The target is an RNA polymerase sigma-70 factor from Allomuricauda, possibly a single domain of it: MPENDQELLSRLQNDDEVAYKWIYSRYAEKLFLYAMNILKHQEICEDIIQNVFIQLWEKRKENNITHLKPYLYQSVKFQVFKSFRNQHFKQEDLTRLNLVDASLNASRQIEFDELESLINSLVDKLTPKCREIFIMSRFEEKSNKQIAEELGMSIQTVKNQVSKAIKKLREQMTQEQIVIYPIIIFMLTL

The starting design is a three-helix minibinder of 66 residues: MNSEETKKHIKFALKYLILITDNEDIVKALRKLKKKIDKSKSDDAVEEIKEEFYDVVSAFLDDESK

The binder's first helix lies along a greasy stretch of the target that includes Phe112, Leu115, Ile119 and Met173. The end of that helix and the following loop reach target Arg138 and Arg170, the second helix passes target Glu141, and the third faces Phe81 and the target's hydrophobic tail. Every structure and effect here is computed, and no binding measurements are involved.

Each variant is built on the best design so far, the incumbent, and compared with it. Substitutions always belong to the binder, and the residues they touch belong to the target.

We begin with His9→Arg in the first helix, where the histidine rests against target Leu188. With this substitution in place, the binder is predicted to match the incumbent. Arginine keeps the contact and adds a hydrogen bond to the Leu188 backbone, which apparently earns little. The starting design stays.

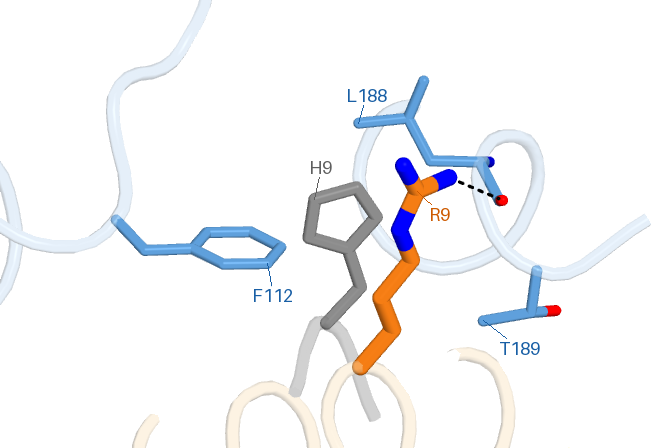
His9→Arg near target Phe112, Leu188 and Thr189, with the old side chain gray, the new one orange and the target's residues blue. Throughout, dashed lines are the polar contacts of just the one model drawn; the text follows the consensus of the predictions, so the two can differ.

Glu64→Thr, in the third helix, replaces a salt-bridge partner of target Arg170. Engineered into the incumbent, it is predicted to preserve binding. Threonine only grazes Arg170, Ile178 and Val179, so the bridge seems dispensable, as exposed ion pairs often are.

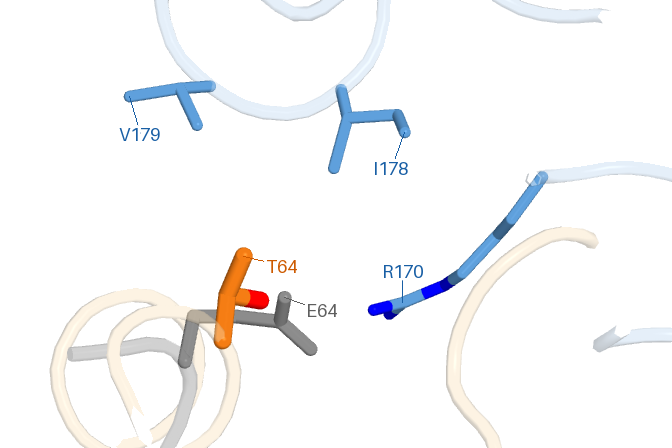
Glu64→Thr beside target Arg170, Ile178 and Val179.

The next variant combines Met1→Leu, Ile20→Glu, Tyr54→Phe and Ser58→Trp. On the target, Met1 touches Leu188, Ile20 sits against Met173 and Ile178, and Tyr54 meets Phe81, Arg85 and Phe186, while Ser58 hardly reaches the surface. Predicted binding is far weaker, and the model cannot place the binder reliably. A charge in the greasy spot at position 20 is a plausible cause, though it is not tested alone.

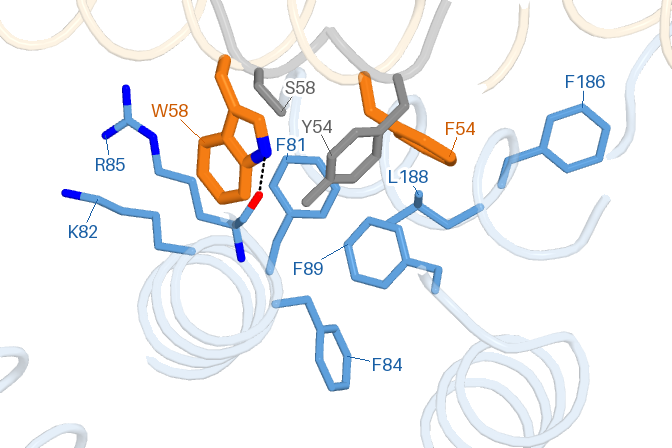
Tyr54→Phe and Ser58→Trp near target Phe81, Arg85 and Phe186.

Asp22→Glu, Glu24→His, Lys34→Gln and Leu61→Lys come together. Asp22 hydrogen-bonds to target Ser163, Glu24 skims Arg138 and Asn144, Lys34 pairs with Glu141, and Leu61 nestles against Phe78, Phe81 and Ile183. This sequence is expected to bind more loosely. Glu22 retains the hydrogen bond, but His24 finds no steady partner, Gln34 loses the salt bridge and Lys61 trades its hydrophobic cluster for target Phe84. Either loss could contribute.

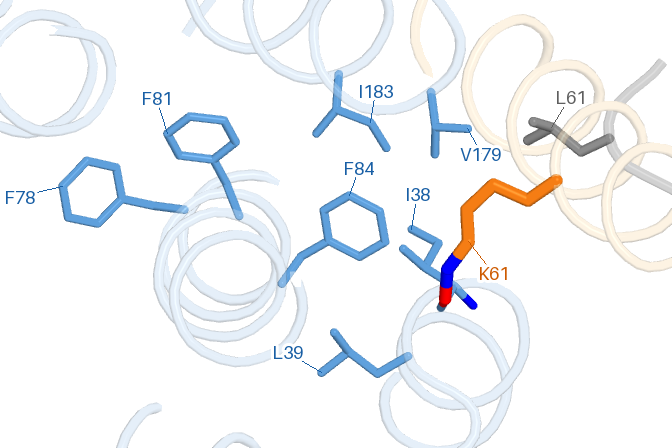
Leu61→Lys among target Phe78, Phe81, Phe84 and Ile183.

Another set is Thr21→Glu, Arg31→His, Lys50→Thr and Leu61→Tyr. The backbone of Thr21 hydrogen-bonds to target Arg138, Arg31 and Lys50 bond to the backbones of Ser137 and Thr189 respectively, and Leu61 occupies its cluster. Modelled engagement of the target falls sharply. No trustworthy complex emerges, so the contacts cannot tell us which change is responsible.

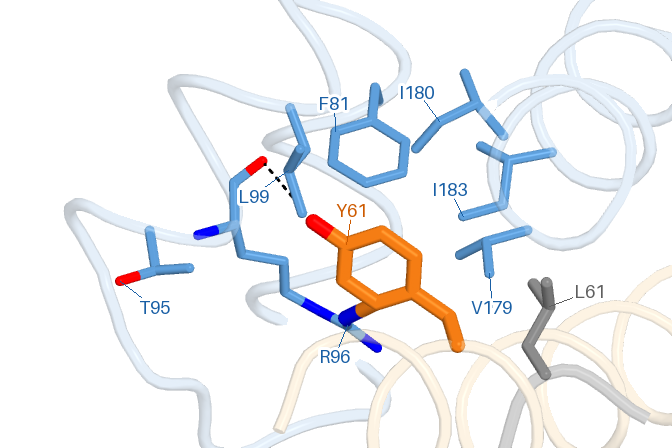
Leu61→Tyr with target Phe81, Val179, Ile180 and Ile183.

Ile18→Trp alters a first-helix residue that leans on target Arg138 and hydrogen-bonds to it through the backbone. Relative to the incumbent, it probably binds worse in the model. Tryptophan keeps both interactions and adds a bond to the Arg138 backbone, but binder Arg31 loses its hold on target Ser137 and Glu141. The bulky ring may be crowding its neighbor.

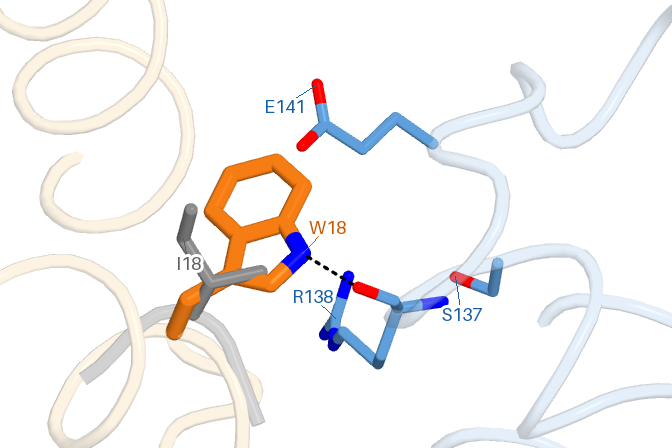
Ile18→Trp beside target Ser137, Arg138 and Glu141.

Lys50→Tyr changes the third-helix residue that bonds to the backbone of target Thr189. The variant is predicted to perform on a par with the incumbent. The ring settles against target Lys69 and Leu190, while binder Lys15 loses its salt bridge to target Glu116. Gains and losses may simply cancel.

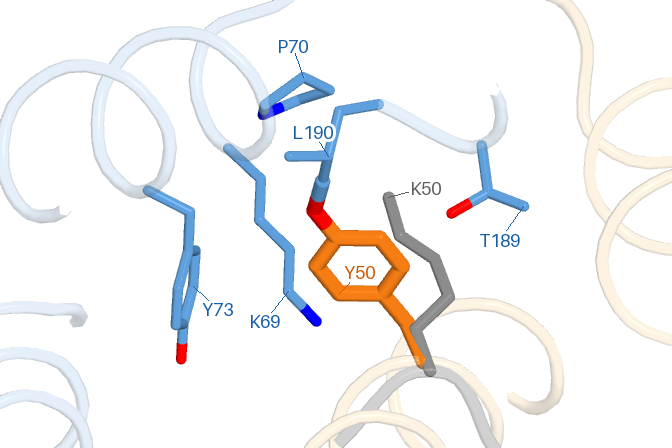
Lys50→Tyr near target Lys69, Thr189 and Leu190, with the old binder laid onto the new pose.

Glu64→Tyr returns to the salt bridge with target Arg170. This substitution leaves predicted binding about where it was. Tyrosine lies against Arg170, Ile178 and Val179, yet does no better than glutamate or threonine, suggesting that little depends on this side chain.

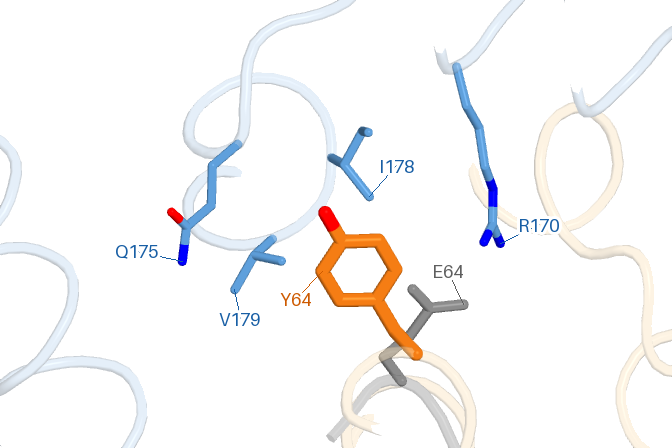
Glu64→Tyr beside target Arg170, Ile178 and Val179.

Thr6→Asp, Ile18→Trp, Lys50→Gln and Tyr54→Asp follow as a group. Thr6 brushes target Thr189, Ile18 adjoins Arg138, Lys50 bonds to Thr189, and Tyr54 covers Phe81, Arg85 and Phe186. The computed result is looser binding. Asp6 has no stable partner, though Gln50 hydrogen-bonds to target Thr189 and Asp54 finds Tyr34 and Lys77. Trp18 behaves as before, and since it was unfavorable alone, it may account for the decline.

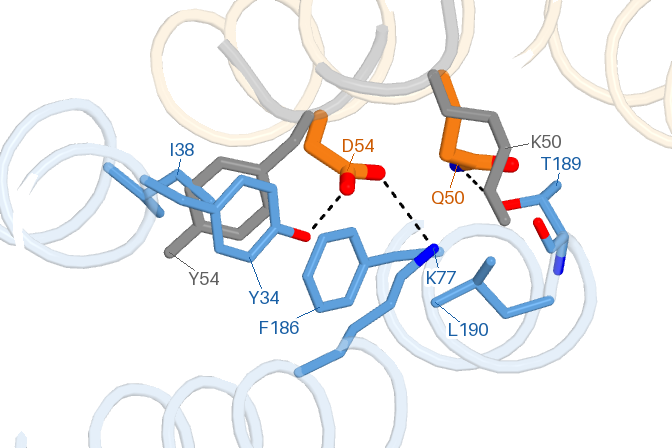
Tyr54→Asp and Lys50→Gln near target Tyr34, Lys77, Phe186 and Thr189, with the old binder laid onto the new pose.

Ile20→Phe sits at the end of the first helix, where isoleucine touches target Met173 and Ile178 and its backbone hydrogen-bonds to Arg170. The sequence carrying it is predicted to bind more tightly. Phenylalanine keeps all of this and also lies against Arg170 itself. The larger ring likely fills the hydrophobic recess more completely, with arginine's long side chain serving as a wall. This variant becomes the incumbent.

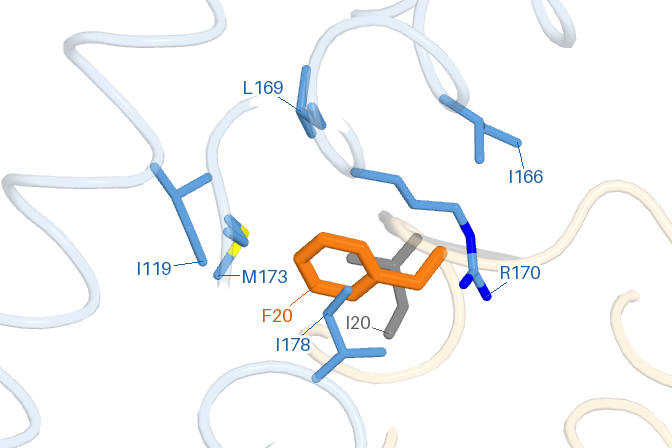
Ile20→Phe among target Ile119, Arg170, Met173 and Ile178.

Tyr54→Gly strips away a third-helix ring that now contacts target Arg85 and Phe186. Predicted engagement persists essentially unchanged. Glycine scarcely reaches either, but binder Ser58 and Leu61 pick up target Phe81 and Val179 respectively, perhaps compensating. A large interface residue need not be an essential one.

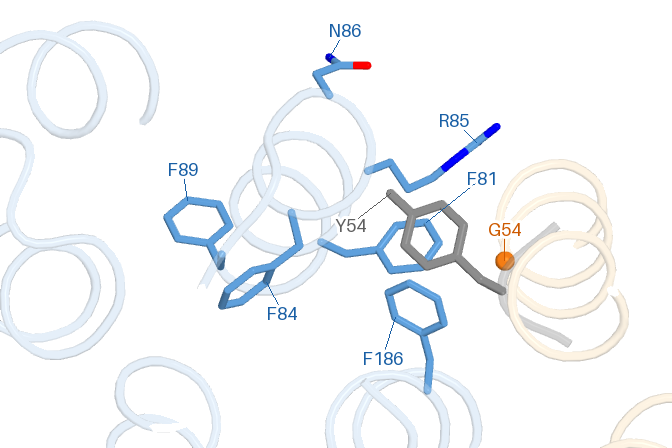
Tyr54→Gly near target Phe81, Arg85 and Phe186.

One helical turn along, Ser58→Met replaces a residue with no lasting target contact. By prediction, it probably binds the same as the incumbent. Methionine reaches target Ile38, while binder Glu24 loses a hydrogen bond to target Asn144. Extra hydrophobic contact here brings no evident net reward, and Ile20→Phe remains the only change carried forward.

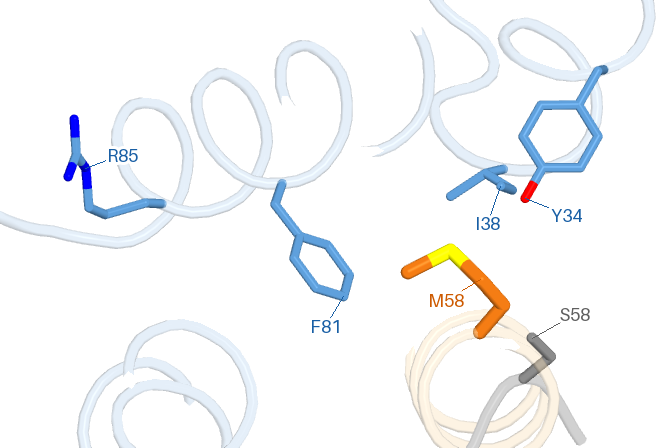
Ser58→Met near target Tyr34, Ile38, Phe81 and Arg85.

Next come Tyr16→His, Phe20→Arg, Lys50→Arg and Phe60→Trp. Tyr16 touches target Leu115 and Pro182 and bonds to the Gln177 backbone, Phe20 fills its recess, Lys50 bonds to Thr189, and Phe60 grazes Ile178. With these in place, the binder is predicted to fall far short of the incumbent, and its position on the target is uncertain. Arginine at 20 would put a charge in a greasy site, next to target Arg170, although the other substitutions may share the blame.

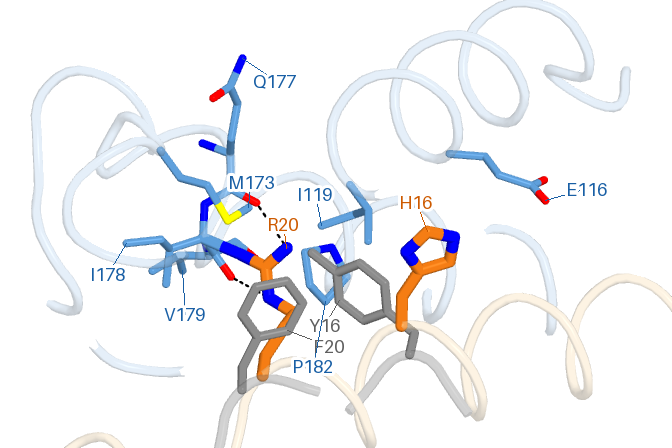
Phe20→Arg and Tyr16→His near target Ile119, Met173, Gln177 and Pro182.

Phe20→Tyr is joined by Lys34→Arg, Phe53→Leu and Leu61→Tyr. Besides Phe20 in its recess, these affect partners of target Glu141, Phe186 and the Phe81 cluster, respectively. Together they loosen predicted binding greatly. Tyr20 keeps its backbone bond and Met173, but loses the side-chain contacts with Arg170 and Ile178. Arg34 drops the salt bridge, Leu53 holds on to Phe186, and Tyr61 loses Phe81. The recess may have no use for a hydroxyl, but this variant cannot isolate that effect.

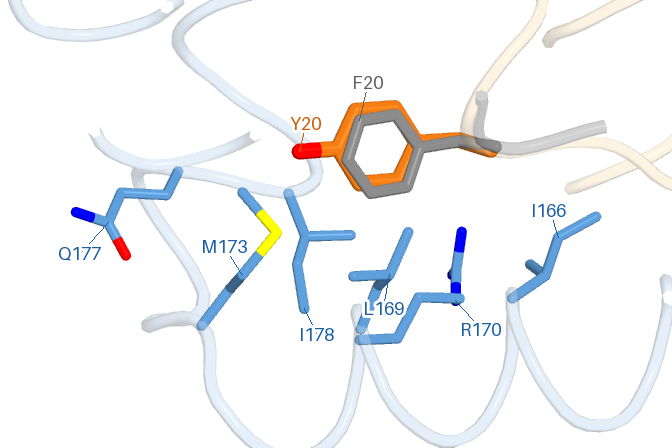
Phe20→Tyr among target Ile166, Arg170, Met173 and Ile178.

Another variant carries Phe12→Trp, Phe53→Met, Ser58→Gln and Glu64→Pro. Phe12 rests on target Phe112, Phe53 on Phe186, Ser58 is unengaged, and Glu64 pairs with Arg170. This binder is modelled as holding the target more loosely. Trp12 adds Leu115, but the other new residues make no steady contact, the pose moves, and binder Tyr16 loses target Gln177 and Pro182. Because Glu64 was replaceable earlier, proline's disruption of a helix is a likelier culprit than the missing salt bridge, as is the loss at position 53.

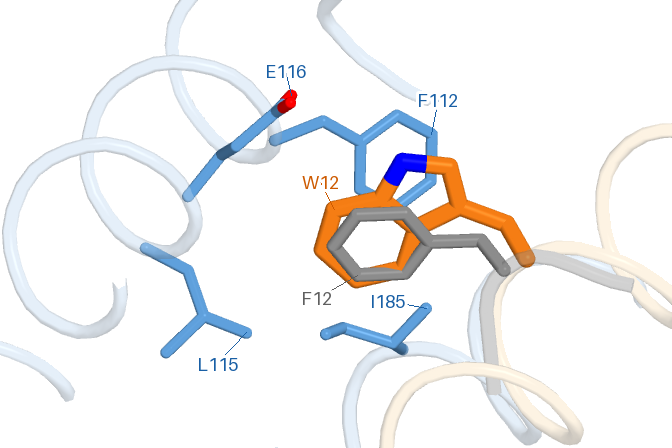
Phe12→Trp beside target Phe112, Leu115, Glu116 and Ile185.

Now take His9→Arg, Lys15→Phe, Asp22→Tyr and Arg31→Phe. In the incumbent, His9 touches target Phe112, Lys15 has no steady partner, and Asp22 bonds to Ser163. Arg31 touches Glu141 and bonds to the Ser137 and Lys142 backbones, but sits near the like charge of Arg138. The sequence containing these substitutions is predicted to bind more tightly, and it becomes the incumbent.

The pose shifts, with Arg9 meeting target Phe186 and Met187. Phe15 spreads across Phe112, Leu115, Glu116 and Ile119, Tyr22 lies on Ser163, Ile166 and Arg170, and Phe31 rests against Arg138 and Glu141. Aromatic rings plausibly cover these surfaces better than charged side chains, and Phe31 also removes a possible repulsion. His9→Arg was neutral in the earlier pose, but the credit here belongs to the group.

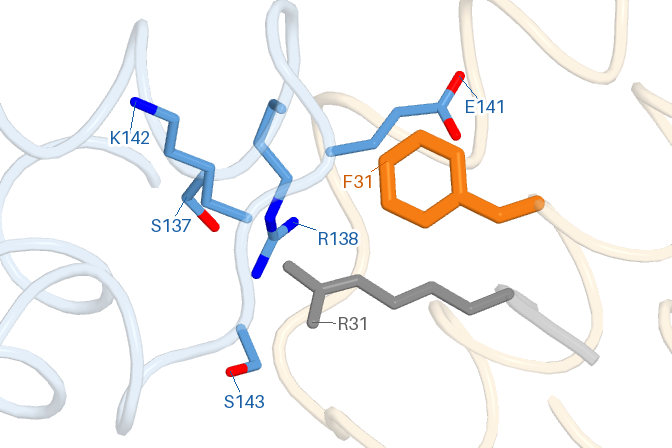
Arg31→Phe beside target Ser137, Arg138, Glu141 and Lys142.

Lys50→Tyr is tried again on this background, where the lysine lies against target Leu190. Predicted engagement wanes. Tyrosine still touches Leu190, but the binder moves: its Phe12 and Ala13 lose target Met187, and its Phe15 loses Phe112 while gaining Phe139. Disturbing the first helix's seating may explain why a previously neutral substitution now carries a cost.

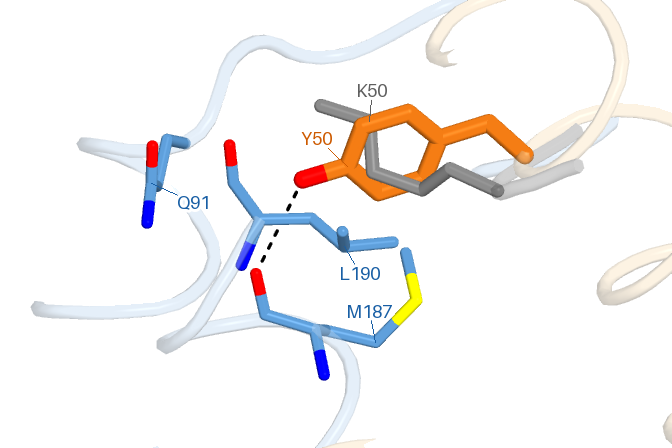
Lys50→Tyr near target Gln91, Met187 and Leu190, with the old binder laid onto the new pose.

The best design overall therefore carries His9→Arg, Lys15→Phe, Ile20→Phe, Asp22→Tyr and Arg31→Phe. It is predicted to bind far better than the start, with a confidently modelled interface: MNSEETKKRIKFALFYLILFTYNEDIVKALFKLKKKIDKSKSDDAVEEIKEEFYDVVSAFLDDESK

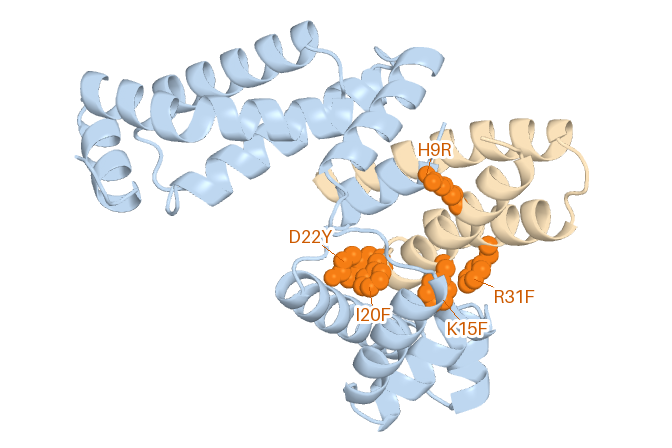
The final complex, with the target pale blue, the binder pale orange and the side chains that differ from the start as orange spheres.

What the predictions favor against this target is a hydrophobic, ring-rich first helix. Binder Phe12, Phe15, Tyr16 and Leu19 cover the surface formed by target Phe112, Leu115, Ile119 and Phe134. Phenylalanine at 20 has the clearest individual support, ending up among target Ile119, Leu169, Arg170, Met173 and Ile180. Rings at 15, 22 and 31 are favored as a set with Arg9, the latter two lying against target arginines. Backbone hydrogen bonds from binder positions 18 and 21 to target Arg138, and from 20 to Arg170, are present in both the starting and final designs.

The third helix looks more tolerant at positions 54, 58 and 64, though every variant replacing Leu61 fares worse, always with other changes present. The predictions argue against tryptophan at 18 and, in the final pose, tyrosine at 50. More tentatively, they discourage a charge or hydroxyl at 20 and proline at 64.